The target is a glutaredoxin domain-containing protein from an oomycete, possibly a single domain of it. Its site combines helical surface with a strand and neighbouring loops, and the binder is a nanobody.

Target sequence: MECVILISSTVSIAEQKHQIQQTLQILDGNRIMYRTVDCADEGNKDARDVYFERSGIRANYPQVFLVPGGDQYSAKYIGSFAEIQQLNEMSDVPKEILEANNIPTLESVFVGVPRKS

Starting nanobody: QVQLVESGGGLVQTGGSLRLSCAASGRLLRYFNVGWFRQAPGKEREFVSSISSIGDRTFYANSVKGRFTISRDNAKNTVYLQMNSLKAEDTAVYYCAAAGLLVHDVPDESLYIYWGQGTQVTVSS

Backbone model:
Amino acid sequence: MECVILISSTVSIAEQKHQIQQTLQILDGNRIMYRTVDCADEGNKDARDVYFERSGIRANYPQVFLVPGGDQYSAKYIGSFAEIQQLNEMSDVPKEILEANNIPTLESVFVGVPRKS
Amino acid sequence: QVQLVESGGGLVQTGGSLRLSCAASGRLLRYFNVGWFRQAPGKEREFVSSISSIGDRTFYANSVKGRFTISRDNAKNTVYLQMNSLKAEDTAVYYCAAAGLLVHDVPDESLYIYWGQGTQVTVSS
């Protein structure tokens, strides 16, 4: 299972630029291995178009995916900054509450993703 | 264990307004996307509107756009559906439902795991 993140180095919206940075910081702080796809890079056009179809979202960043076995056509869209931030905040919620209400966490969602040393 | 309770239904004339509320137990609603669905007699339940867990995204069925407004107040653990310019075809039992915050296909009722018991809205001419 691979974590892939769509970003753009040329976003015109300062809010998206900040959200990309914060999303990467959350994943780094949780030692989650990921790969970025810069959608402003023309060499990534074909890959980005497949991911856009998987999420139904075009040119809105970041977009976080889980990709089984390197097959981008099977990619599952997880969310953007708001979802990653909420998942990160679940570490402060008692485990009993999380389990009783089926509330996901970064740990549960990214369980199959390699961690950094 | 989230329990959802709708309120605010009733009888109203065409062109009138109602405000529905969906209250949740345990101050947990902020962890869920919330949707409103409705079911008229003899019809299948249909999507009306949804709001993301933090309220930054809203969605509406085409039949209610411009007339209905969804909102949430996480401090009060409540979601609201403001229904204006009501029509006879809006007559239905209205349900609030909760889905996990990672659910993105919000009209798909099969993705909603907690459901209220419903509140009747009747629009008379």

Residues are numbered sequentially along each chain, not by an antibody scheme. All structures and effects here come from computation, not experiment.

At the start, the binder's CDR1 lies against target M90, V93, N101 and I103, and CDR2 meets target Q86. CDR3 covers target Y77, I78, E83, Q86, L87 and V109 and reaches N101 and N102. Each round modifies the template, meaning the best design so far.

Round 1 makes Y31→F in CDR1 and L101→F in CDR3, and the modelled interface improves. Binder F31 keeps the tyrosine's contacts with target M90, V93 and I103. Binder F101 stays against target Q86 and L87 and trades E83 for P104, a nonpolar neighbour that may suit its ring. Although binder L28, F32 and I54 lose some packing, both changes enter the template.

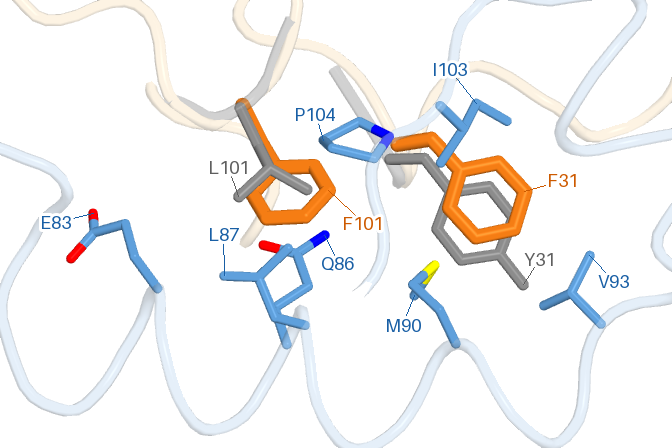
Y31→F and L101→F near target L87, M90 and P104, with old side chains gray, new ones orange and target residues blue. Throughout, dashed lines are the polar contacts of just the one model drawn; some don't hold up in repeat predictions, and the text doesn't count them.

Round 2 combines L28→A in CDR1 with R57→H in CDR2, and the variant underperforms badly in silico, with no reliable placement. Binder L28 only grazes target I97 and N101, but R57 forms a salt bridge with target E83. The shorter, mostly neutral histidine probably cannot replace it, though either change could be responsible.

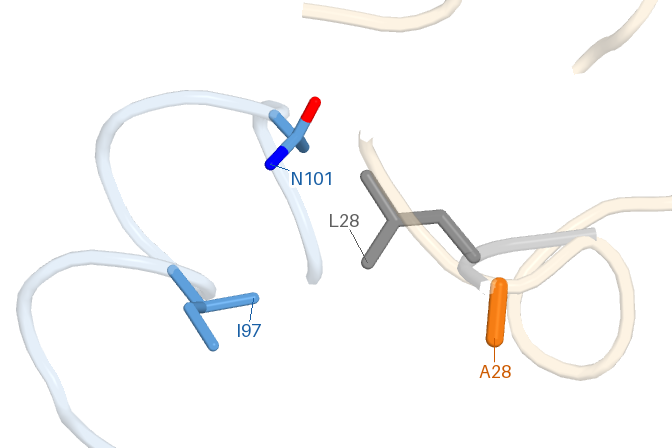
L28→A near target I97 and N101, overlaid on the template's pose.

With I54→L and F101→Y, the round 3 design is less likely to bind, by the model. Binder L54 rests against target Q86, while Y101 adds target M90 and a hydrogen bond to the backbone of P104. Binder R30, however, loses its backbone hydrogen bond to Q86. New contacts need not mean a net gain.

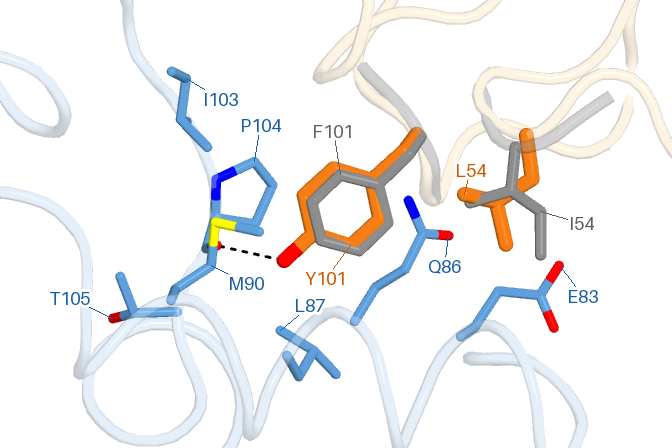
I54→L and F101→Y with target Q86, L87, M90 and P104.

Round 4 brings F32→G and L102→F, and the modelled interface deteriorates sharply, leaving no credible pose. In the template, binder L102 sits among target I78, E83, L87 and P104, where a ring may be too bulky. Glycine meanwhile removes binder F32's light contact with target N101 and I103.

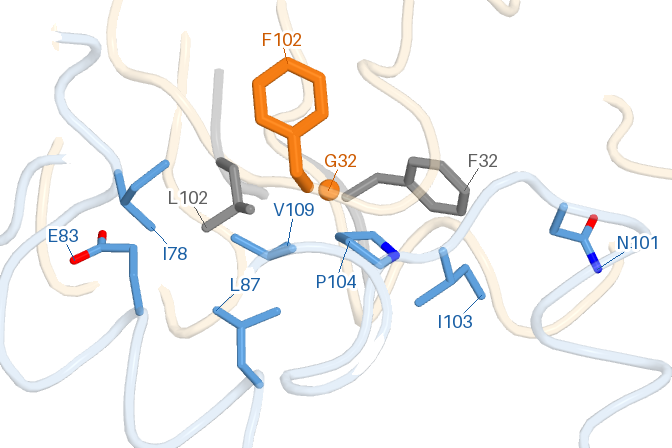
F32→G and L102→F near target I78, L87 and I103, overlaid on the template's pose.

In round 5, F31→Y with F101→P makes binding far less likely, by the model, and the pose becomes uncertain. The first change restores the starting residue. The second strips the ring from target Q86, L87 and P104 and constrains the CDR3 backbone, making it the likelier cause.

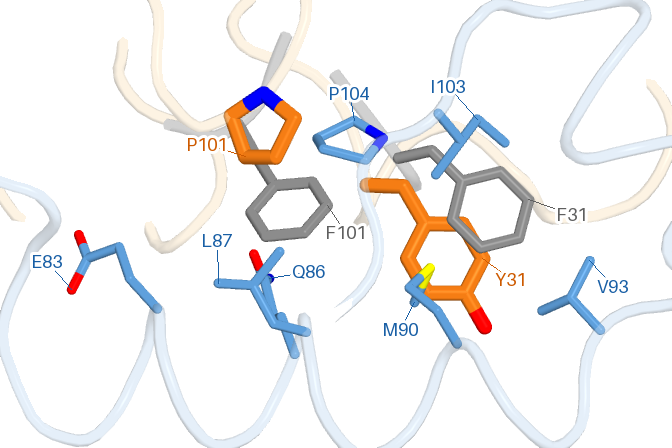
F31→Y and F101→P with target Q86, L87, M90 and P104.

Round 6 pairs F32→G with Y114→H and underperforms heavily in silico, without a dependable pose. Binder Y114 in CDR3 hydrogen-bonds to the backbone of target N101, which histidine may be too short to reach. Glycine could also loosen CDR1.

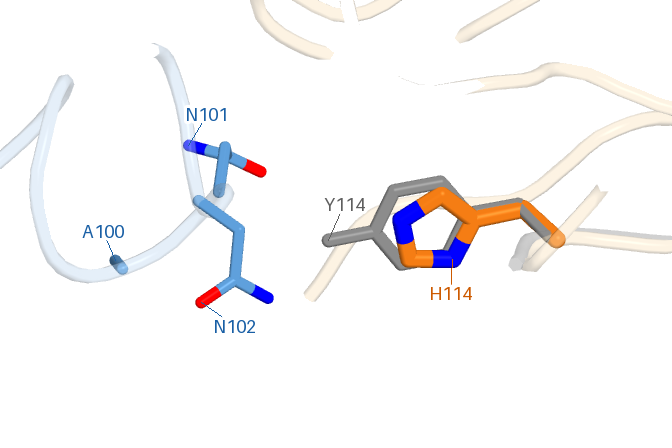
Y114→H near target A100, N101 and N102, overlaid on the template's pose.

F32→P and L102→M follow in round 7, and the modelled interface deteriorates so far that no placement is trustworthy. Methionine is hydrophobic but lacks the branched shape that leucine presents to target I78 and L87. Proline may separately distort CDR1.

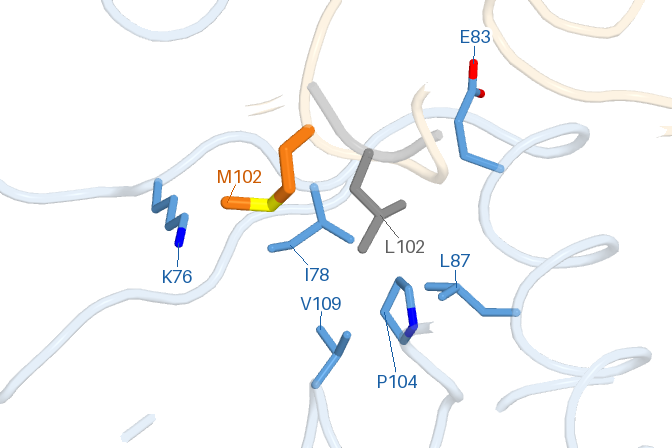
L102→M among target I78, E83, L87 and P104.

Round 8 tests L102→G alone, and the design is much less likely to bind, by the model, with no convincing pose. This result isolates binder position 102. Glycine gives up the side-chain packing against target I78, E83, L87 and P104 and adds flexibility, and both effects probably hurt.

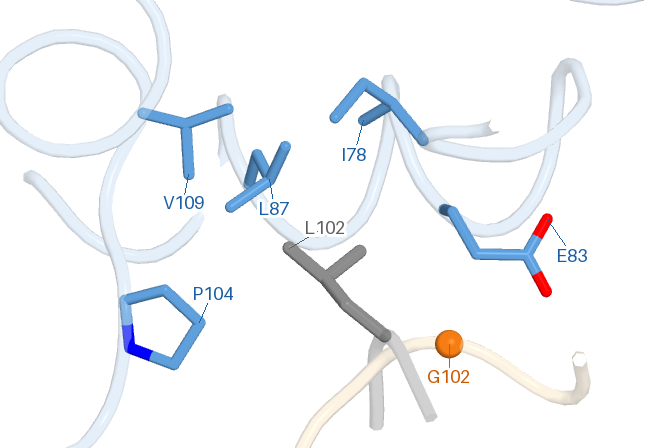
L102→G near target I78, E83, L87 and P104, overlaid on the template's pose.

Round 9, with R57→D and F101→N, greatly underperforms in silico and yields no reliable complex. Aspartate replaces the salt-bridge partner of target E83 with a like charge. Asparagine offers a small polar group to target L87 and P104. Either mismatch could account for the loss.

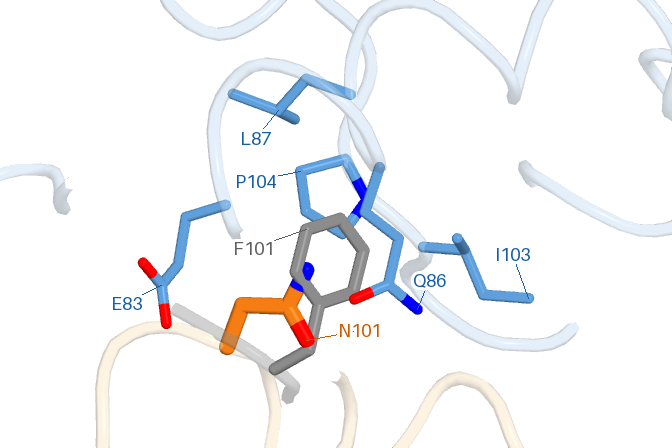
F101→N near target Q86, L87 and P104, overlaid on the template's pose.

Round 10 makes F31→Y by itself, and the modelled interface is essentially unchanged, so the template keeps F31. Both rings contact target M90, V93 and I103, and the hydroxyl seems immaterial. This points to binder position 101 as the main source of round 1's gain and round 5's loss.

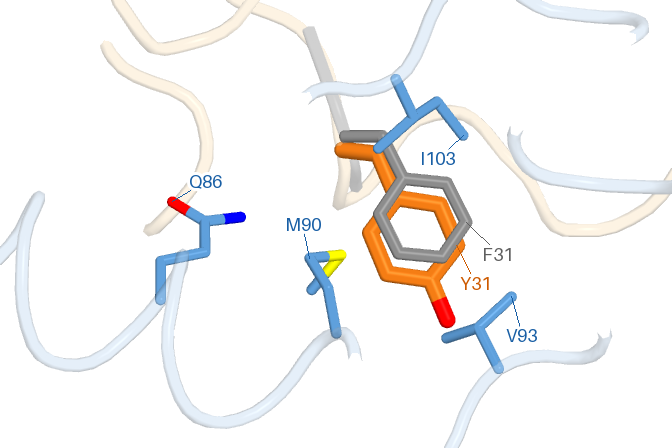
F31→Y beside target M90, V93 and I103.

For round 11 the changes are L28→I and L102→A, and binding becomes far less likely, by the model. No pose stands out. Binder position 28 is peripheral and stays hydrophobic, so the likelier problem is that alanine cannot fill leucine's space between target I78 and L87.

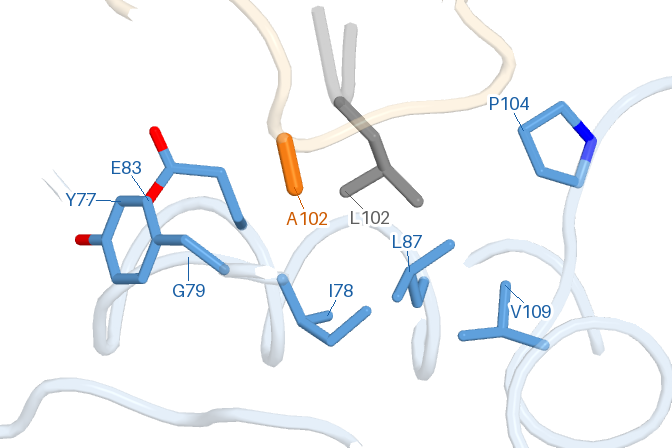
L102→A among target I78, E83, L87 and P104.

Round 12 introduces R57→L and L102→P, and the variant underperforms in silico, though it keeps a pose. Binder L57 only brushes target I57, Y77 and E83, with no salt bridge. Binder P102 trades leucine's contacts for target V109, and F101 leaves target Q86 and L87. New contacts around target N101 and N102 do not compensate. Why proline fares less badly than other replacements at 102 is unclear.

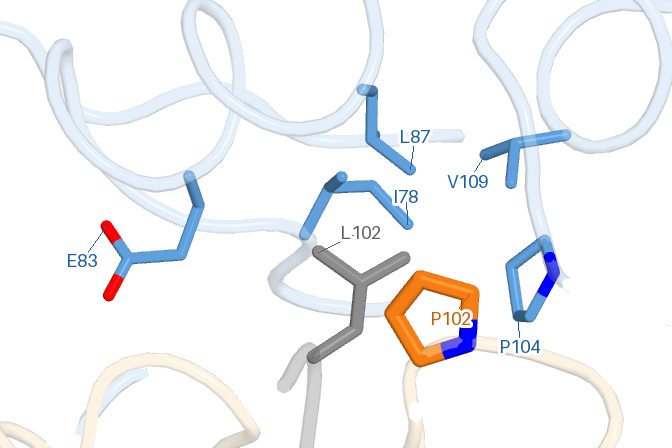
L102→P with target I78, L87, P104 and V109.

After R57→S and L102→I in round 13, the modelled interface deteriorates severely and the placement is unreliable. Serine cannot form the salt bridge to target E83. Isoleucine matches leucine's size but branches nearer the backbone, so shape may matter here, although the pairing prevents a firm conclusion.

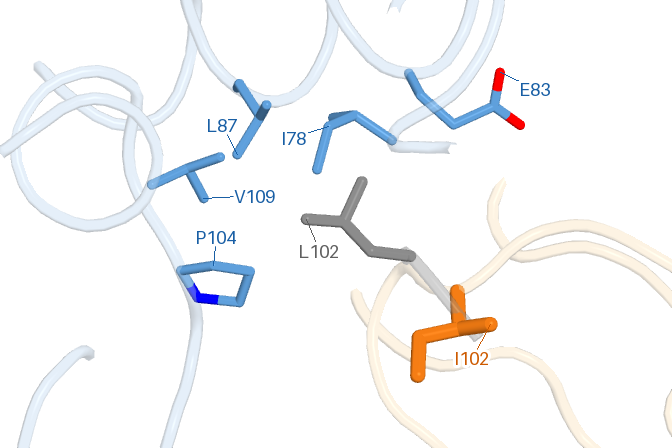
L102→I near target I78, E83 and L87, overlaid on the template's pose.

Round 14 makes I54→L and D56→Y in CDR2, giving a design less likely to bind, by the model. Binder L54 again meets target Q86, while Y56 loses the aspartate's faint contact with target A82 and finds no stable partner. These small shifts do not explain the decline.

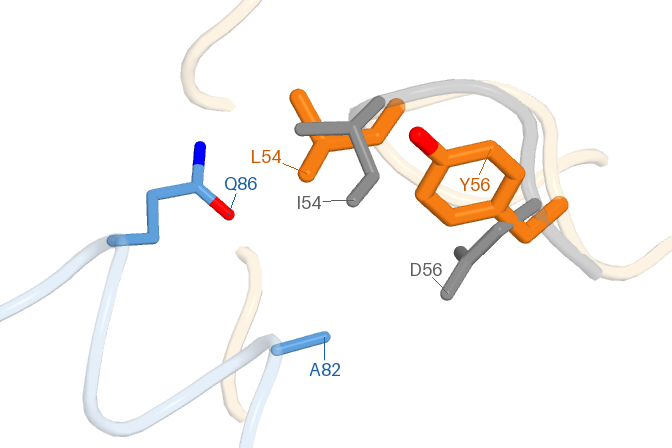
I54→L and D56→Y beside target A82 and Q86.

Round 15 makes G100→N and I113→L in CDR3, and the variant outperforms the template in silico. Neither old residue holds a steady contact, whereas binder N100 lies against target P104 and L113 grazes target N102. Binder I54, F101 and Y114 also gain packing with target Q86, M90 and N101, respectively. The loop may be better seated, but the credit cannot be divided. Both changes are carried forward.

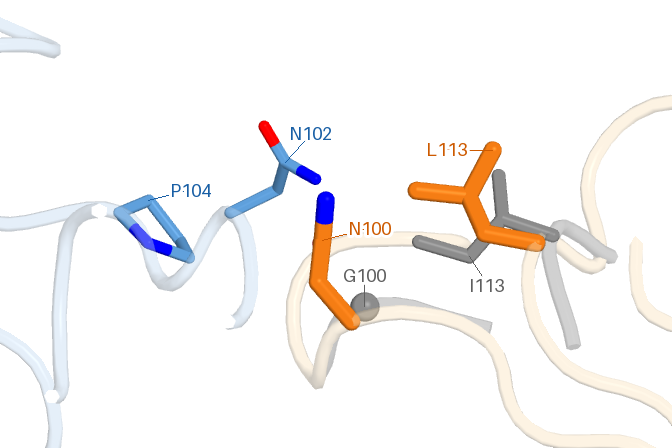
G100→N and I113→L beside target N102 and P104.

With F32→I alone in round 16, the modelled interface deteriorates. Isoleucine loses the ring's light contact with target N101 and I103, even as binder V2 and L28 gain packing nearby. Since glycine and proline also feature in poorer designs, the ring may help support the binder's loops.

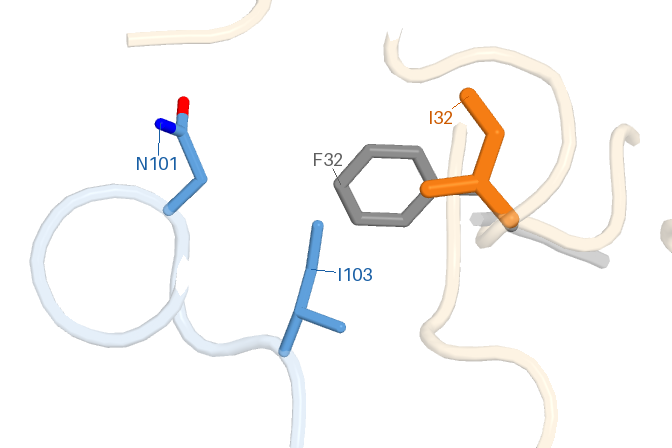
F32→I near target N101 and I103.

Round 17 makes S53→Y in CDR2, and the design is more likely to bind, by the model. Serine hydrogen-bonds to target Q86. Tyrosine instead lies against E83 and Q86 and hydrogen-bonds to the E83 side chain and the backbone of A82 and E83. A ring with a polar tip seems well suited to this helix face. Elsewhere, binder R30 gains a salt bridge to target D92 and L28 settles against target I97 and N101, while binder I54 and H104 lose some packing. Y53 joins the template.

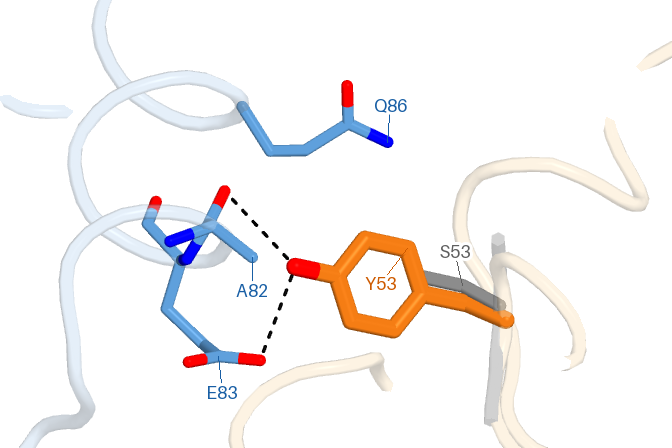
S53→Y with target A82, E83 and Q86.

Round 18 combines H104→V and Y114→T, and it underperforms in silico. Binder H104 lies against target Y77 and hydrogen-bonds to the backbone of I78, while Y114 hydrogen-bonds to target N101 and N102. Neither smaller replacement keeps a lasting contact, probably for lack of reach. Binder L28's packing and the R30 salt bridge also disappear.

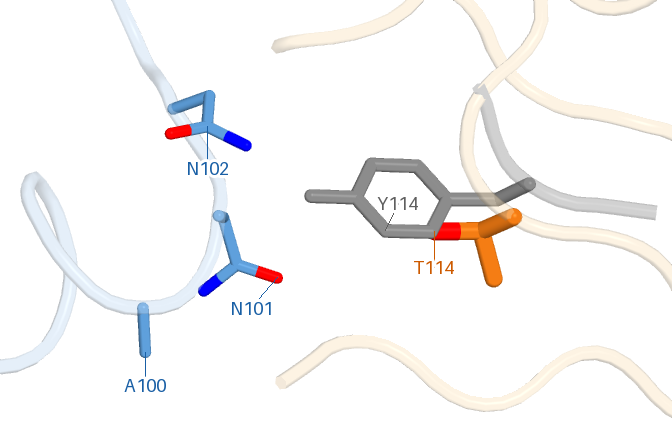
Y114→T near target A100, N101 and N102.

The best design is therefore that of round 17, carrying Y31→F, S53→Y, G100→N, L101→F and I113→L. It far outperforms the starting nanobody in silico, and its interface is predicted with confidence.

Final nanobody: QVQLVESGGGLVQTGGSLRLSCAASGRLLRFFNVGWFRQAPGKEREFVSSISYIGDRTFYANSVKGRFTISRDNAKNTVYLQMNSLKAEDTAVYYCAAANFLVHDVPDESLYLYWGQGTQVTVSS

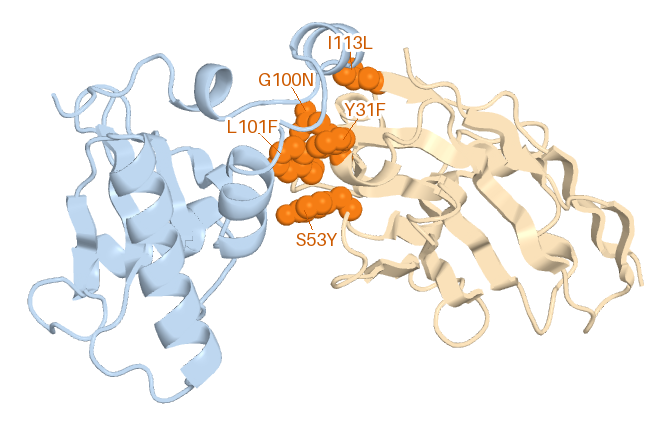
The final complex, with the target pale blue, the binder pale orange and side chains that differ from the start as orange spheres.

The predictions favor a hydrophobic centre: leucine at binder 102 against target I78, L87 and P104, phenylalanine at 101 against L87, M90 and P104, and either phenylalanine or tyrosine at 31 against M90, V93 and I103. Around it they favor long side chains with polar ends. Binder Y53 and R57 engage target E83, R30 meets D92, H104 reaches the Y77–I78 strand, and Y114 holds N101 and N102, though only Y53 is tested alone. Binder N100 and L113 help as a pair.

The predictions argue against removing the side chain at binder 102 or the ring at 32. Less firmly, because the changes come in pairs, they disfavor other replacements at 102, proline or polar residues at 101, losing the positive charge at 57, leucine at 54, and shortening 104 and 114.